# Fitting a nanobody to an aphid pyruvate kinase domain

A binder at this site must cover greasy side chains while satisfying the charges and backbone groups around them. The target, a pyruvate kinase C-terminal domain-containing protein from aphids (Aphidinae), offers a strand bearing Ile74 and Leu76, a loop with Ile79 and Asp80, and helices carrying Ser68, Phe96, Phe100, Arg103 and Lys104.

Target sequence: MLCFQSKPKIDPAHAVSIGCVEVSFKCHAAAIIVITTSGLLAQLIARYRPRRPVLAIVRHGKSARKLSVWRNVIALQYIDPIENIWSKEIENRTRFAMDFGKRKGILHQGNLVLHMSCSKQNAGLTP

Starting nanobody: QVQLVESGGGLVQAGGSLRLSCAVSGRIDGYYAIGWFRQAPGKEREFVATIRLRYGSTLYADSVKGRFTISRDTAKNMVFLQMNSLKIEDTALYYCAVLDYIYYGGGKRRFDIDYWGQGTQVTVSS

Predicted starting complex, target first:
């Protein structure tokens, strides 16, 4: 059910971000992992004030620093070799973020983690 | 148990070069990186360079980019810092460190360091 408060269209990135944060509350997610190139998705998720950390994985240090200014955002600069296959790149960054979360005590065995990344279905939502 | 022993420091004139070495003993397979940090008199310890243990990717502080090069000899379990075009402001005690993570929070780059060496002095004269 869509809820309209005004008539500029809600673009898909804002809608997905709102939904992501609401799901994180309902399922008690321990973290939200965001794989992003421009950082836009991570900023939108942060804007909607999740209760738990957003782990944003980017390749550029300037992007990581800028994202980390947002409340509840921990940014990781991923500097390992680039994968030509995007799904493999996402898998590698996700594994990296999960390992970080476990070592920092953000994540424990059995915790639920929300993953937000680019896919064909989310092409308009991905930077 | 990891031990780090730095060497290669000394006195050098501005514009000169030095190569620092860090001999690593112990298991470091599960750590993220080895790096160099430095502390000038009266200042806080600051990041210089790191090398990713798994893939060899490097990061540098802006103040040393283009002048310093970090490298690793995995067979000898050693890490090096080649310092070229040295400036007086590079004078510091240089430390080798084993890093668990590098991350950003609150707009700052943060380093989780598990082991430090004792340091080697680099002094750059005019």

Numbering runs sequentially along each chain, without an antibody scheme. All structures and binding outcomes here are computed estimates, and none has been measured. Each variant is built on the incumbent, the best design so far, and compared with it.

## CDR3 and the central surface

The first variant combines A33L in CDR1 with I102P in CDR3. Ala33 has no steady target contact, and Ile102 only grazes the target's Leu76. According to the prediction, the pair makes the binder better at holding the target, and it becomes the incumbent. Neither new side chain adds contact, but the binder's Tyr101 gains a hydrogen bond to the target's Gln77 backbone, suggesting an indirect effect on loop shape.

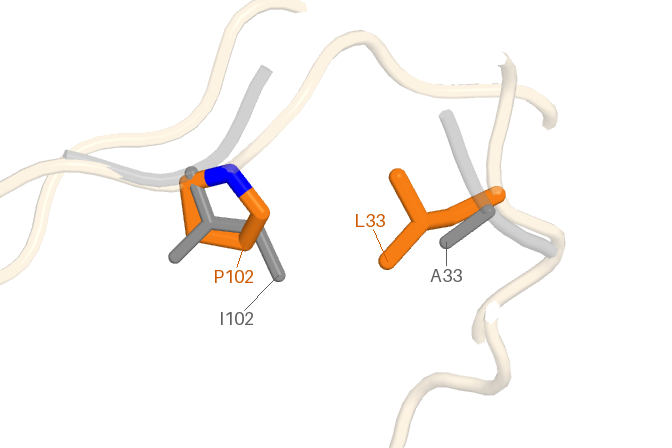
The I102P and A33L swaps, with old side chains gray and new ones orange; target residues, blue in these close-ups, are too distant to appear here. The close-ups each come from a single predicted structure, whose polar contacts are dashed; some don't hold up in repeat predictions, and the text doesn't count them.

Next come Y101I and G107N. Tyr101 lies against the target's Leu76, Gln77, Ile79 and Phe96 and hydrogen-bonds to the Gln77 and Ile79 backbones, while Gly107 bonds to Arg65 and Ser68. The variant's predicted affinity decreases. Ile101 retains hydrophobic contact but makes no hydrogen bonds, and Asn107 loses the Arg65 bond. Either loss could matter.

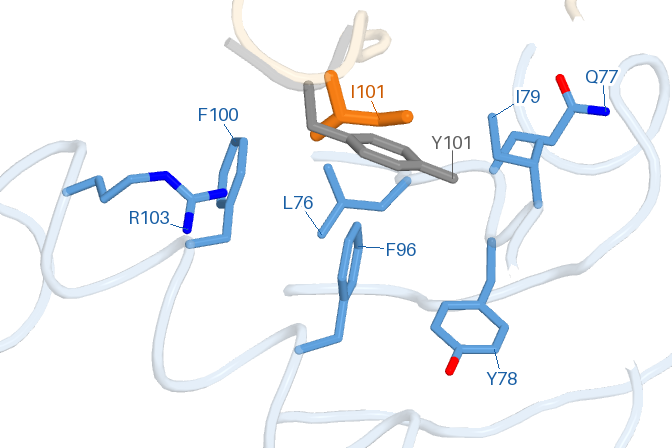
Y101I among target residues including Gln77, Ile79 and Phe96.

Y104L replaces a CDR3 ring resting on the target's Ala64, Arg65 and Ala75. This variant should bind about as well as the incumbent, which stays. Leucine preserves those contacts and the backbone hydrogen bond to Ala75, so an aromatic ring appears dispensable.

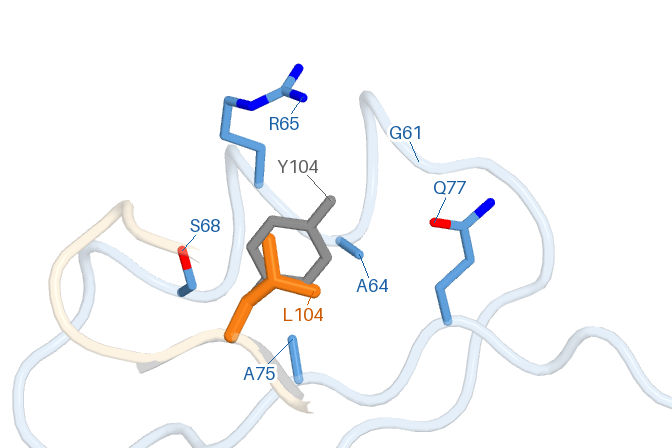
Y104L beside the target's Ala64, Arg65 and Ala75.

D100G removes a CDR3 carboxylate that forms salt bridges with the target's Arg103 and Lys104. The modelled binder binds better, and the swap is kept. Gly100 makes no steady contact, but the binder's Asp29 takes up Arg103 and its Tyr101 reaches Phe100. Glycine may let the loop settle while another acid serves the charge.

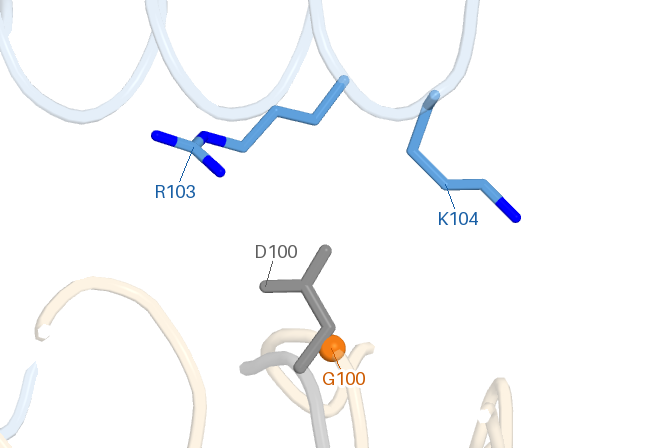
D100G near the target's Arg103 and Lys104.

Y101H changes the ring that now touches the target's Leu76, Ile79, Phe96 and Phe100 and bonds to the Gln77 and Ile79 backbones. Put simply, the binder is expected to stick much as before, and tyrosine stays. Histidine holds on to Ile79, Phe96 and the Gln77 bond, so a smaller polar ring may suffice.

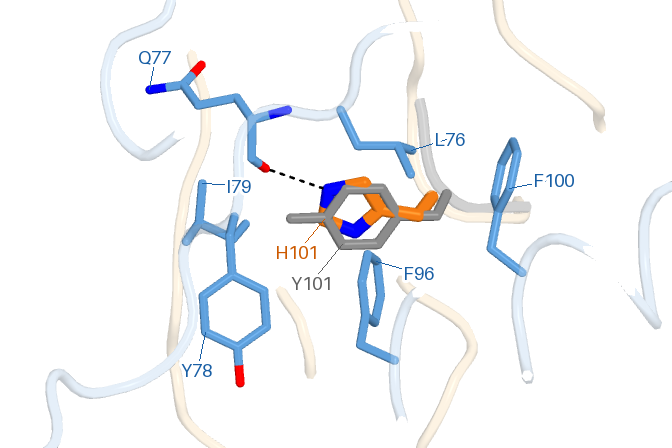
Y101H with the target's Gln77, Ile79 and Phe96.

Y101F strips the hydroxyl from that tyrosine, while K108R replaces a lysine that brushes the target's Ser68. Computed affinity is lower than the incumbent's. Arg108 remains peripheral, but the new phenylalanine loses both hydrogen bonds and shifts toward the target's Asp99 and Arg103. The hydroxyl plausibly anchors the ring, though the paired swap clouds that inference.

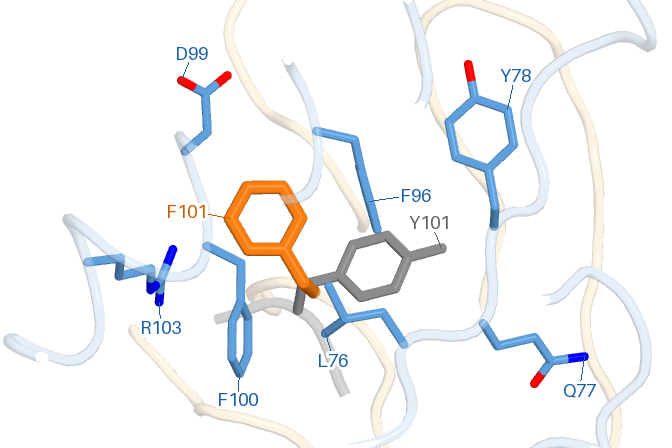
Y101F amid the target's Gln77, Phe96, Asp99, Phe100 and Arg103.

## The flanks at Ile79 and Ser68

In CDR2, S57N enlarges a serine that nestles against the target's Ile79 and hydrogen-bonds to its backbone. According to the prediction, the binder holds the target less well. Asparagine keeps the bond but loses the packing, suggesting that serine's small size suits this spot.

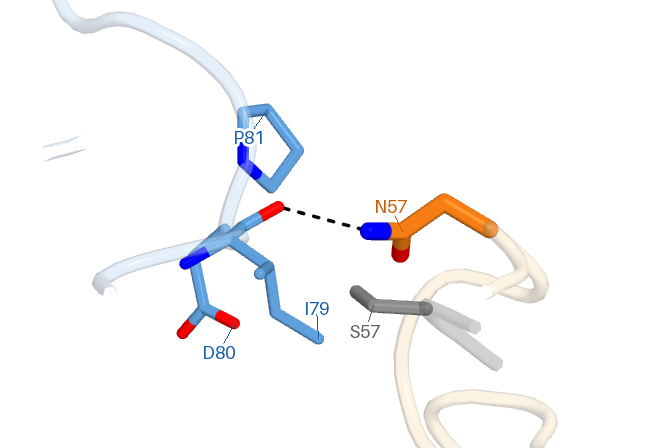
S57N next to the target's Ile79, Asp80 and Pro81.

G106N adds a side chain where CDR3 makes a backbone-to-backbone hydrogen bond with the target's Ser68. Predicted affinity is maintained, and the incumbent stands. The bond survives and asparagine adds no contact, consistent with a position that works through its main chain.

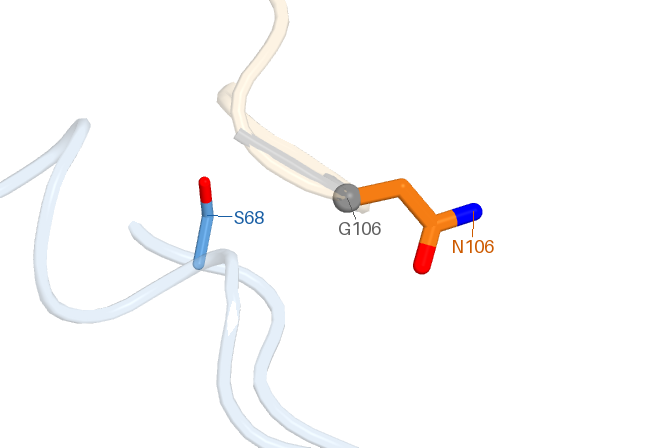
G106N beside the target's Ser68.

P102S and G107P replace a proline that skims the target's Leu76 and a glycine whose backbone bonds to Ser68. The variant should bind far less tightly than the incumbent. Ser102 makes only glancing contact, Pro107 loses the Ser68 bond, and the binder's Tyr101 lets go of Gln77. Proline lacks an amide hydrogen and restricts the backbone, so it may disrupt this turn, although P102S could contribute.

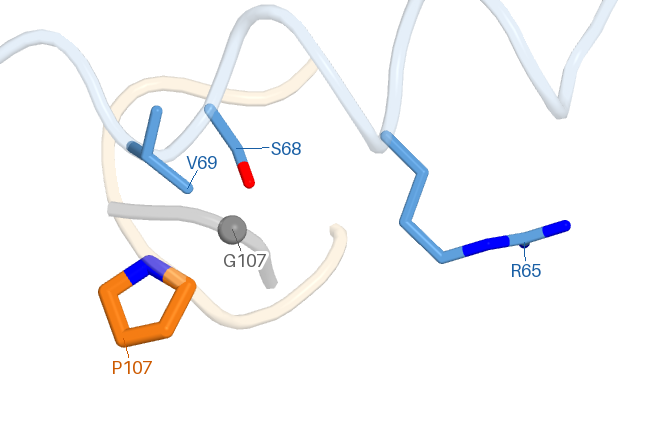
G107P near the target's Arg65, Ser68 and Val69.

## The charged rim and the loops that meet it

R52A in CDR2 and D112W in CDR3 replace residues that form salt bridges with the target's Asp80 and Lys104, respectively. The modelled binder binds worse. Ala52 makes little contact, though the binder's Arg54 takes over Asp80. Trp112 lies against Arg103 and Lys104, where bulk probably compensates poorly for lost charge.

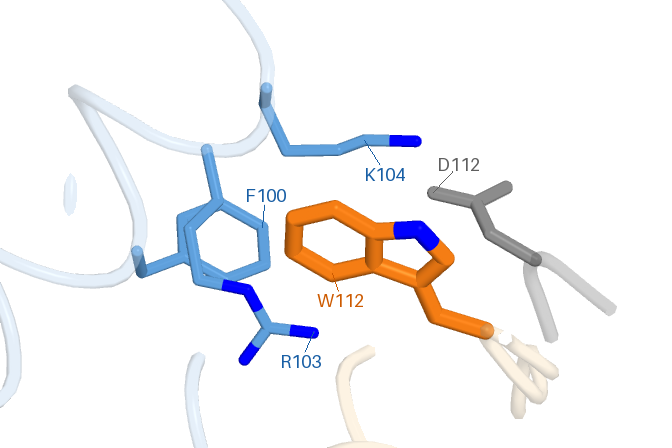
D112W against the target's Phe100, Arg103 and Lys104.

P102F and G107Y put aromatic rings in place of the proline near the target's Leu76 and the glycine bonded to Ser68. Put simply, this binder is predicted to stick far less tightly. It adopts a different pose, with Phe102 against the target's Ile33, Thr94, Met98, Val113 and His115, and Tyr107 without steady contact. The original arrangement may not accommodate one or both rings.

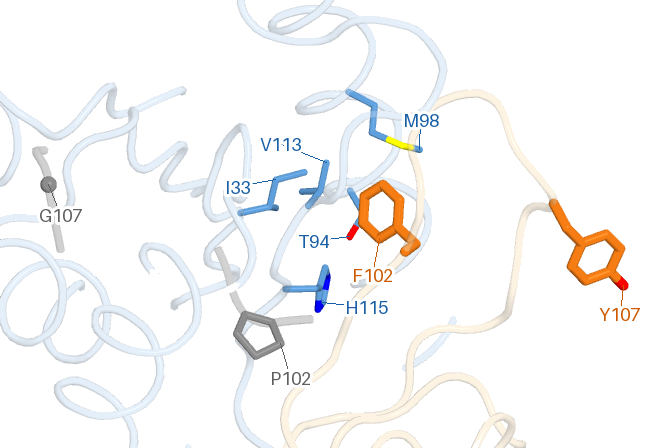
P102F and G107Y with the target's Ile33, Thr94, Met98, Val113 and His115, the old binder overlaid on the new pose.

Y55G deletes a CDR2 ring that covers the target's Asp80 and Pro81. Computed affinity is far below the incumbent's. Glycine makes no steady contact, and the binder's Ser57 also loses its hold on Ile79. The ring seems both to bury surface and to position its neighbor.

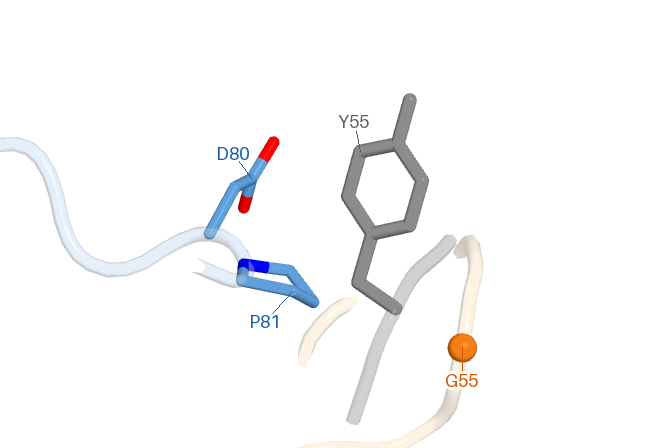
Y55G beside the target's Asp80 and Pro81.

D29F replaces the CDR1 partner of the target's Arg103, and Y101L replaces the tyrosine bonded to Gln77 and Ile79. According to the prediction, the pair weakens the binder's hold. Phe29 finds no steady partner, and Leu101 retains only Phe96. Both swaps give up polar interactions, and their effects cannot be separated.

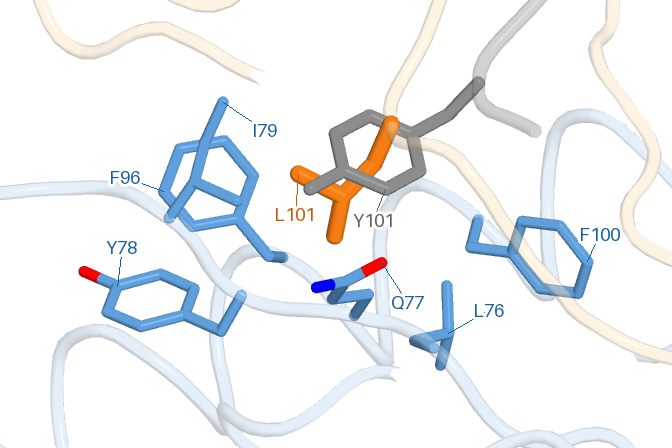
Y101L among target residues including Gln77, Ile79 and Phe96.

D112N neutralizes the acid paired with the target's Lys104. The variant's predicted affinity decreases. Asparagine, nearly the same size, scarcely reaches the lysine. Together with the tryptophan variant, this points to charge as the useful property here.

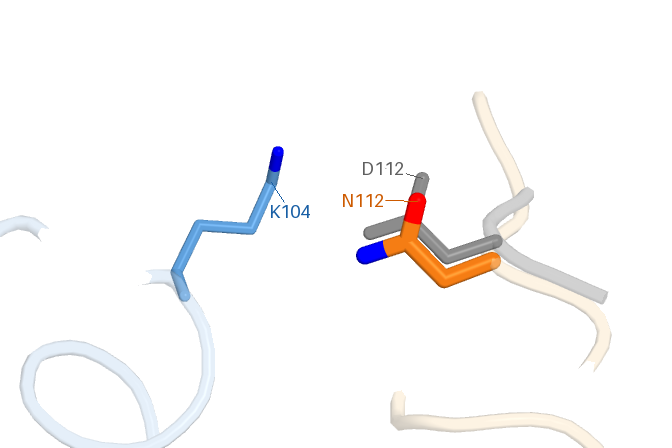
D112N facing the target's Lys104.

## The CDR3 turn and its surroundings

G106D alters the glycine bonded to the target's Ser68, and R109L removes a positive charge close to its Arg65. The variant should bind about as well as the incumbent, and is not carried forward. Asp106 keeps the backbone bond, while Leu109 makes no steady contact. Relieving the like-charge pairing brings no evident benefit in this combination.

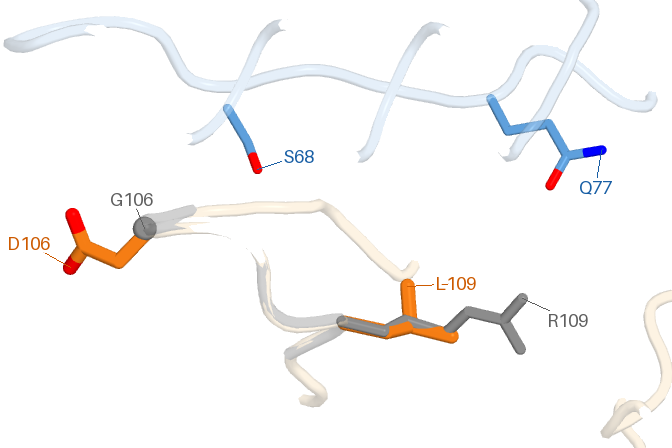
G106D and R109L with the target's Ser68 and Gln77.

Y32L changes a CDR1 residue that grazes the target's Arg103, and G105I fills out a glycine that brushes Ser68 and Val73. The modelled binder binds better and becomes the incumbent. Leu32 remains marginal, while Ile105 meets the target's Ile74. The binder's Tyr31 also gains Arg95 and Phe96, and its Leu33 reaches Ile79, although Asp29 loses its salt bridge. Added hydrophobic burial is a likely reason, but neither swap earns the credit alone.

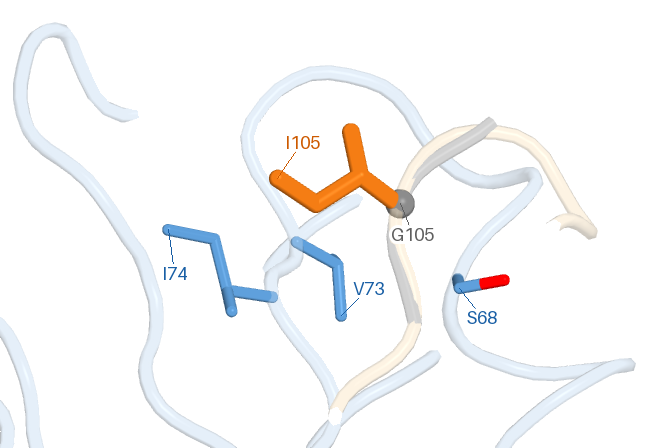
G105I beside the target's Ser68, Val73 and Ile74.

## The assembled interface

The best design carries Y32L, A33L, D100G, I102P and G105I, and is predicted to bind far better than the starting nanobody, with a confidently modelled interface.

Final nanobody: QVQLVESGGGLVQAGGSLRLSCAVSGRIDGYLLIGWFRQAPGKEREFVATIRLRYGSTLYADSVKGRFTISRDTAKNMVFLQMNSLKIEDTALYYCAVLGYPYYIGGKRRFDIDYWGQGTQVTVSS

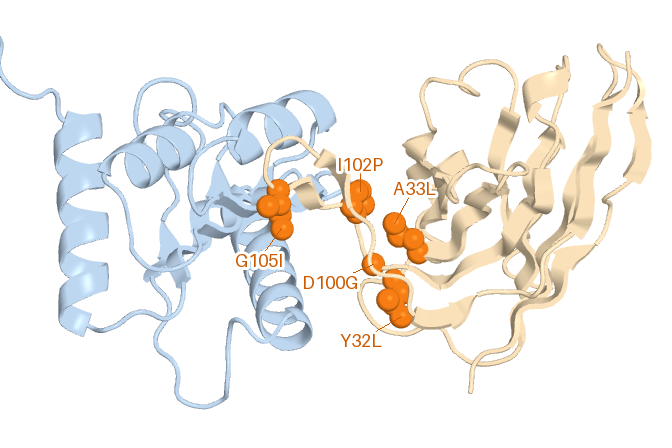
The final complex, with the target pale blue, the binder pale orange and side chains that differ from the start as orange spheres.

The predictions favor a ring that can hydrogen-bond at binder position 101, tyrosine or histidine, against the target's Ile79 and Phe96. Binder Tyr55 should cover the target's Asp80 and Pro81, with a small Ser57 beside Ile79, and an acid at binder position 112 should face Lys104. Binder Tyr103 and Arg52 also hold the final interface, at Ile74 and Asp80, though neither is varied alone.

CDR3 recognizes the target's Ala75 and Ser68 through its backbone, so position 104 accepts leucine and 106 accepts asparagine or aspartate. The models favor glycine over aspartate at 100 and, on evidence from paired swaps, proline at 102, isoleucine at 105 and glycine at 107. They argue against removing the ring at 55, enlarging 57 or neutralizing 112 and, less firmly, against purely hydrophobic residues at 101 and rigid or bulky ones at 107.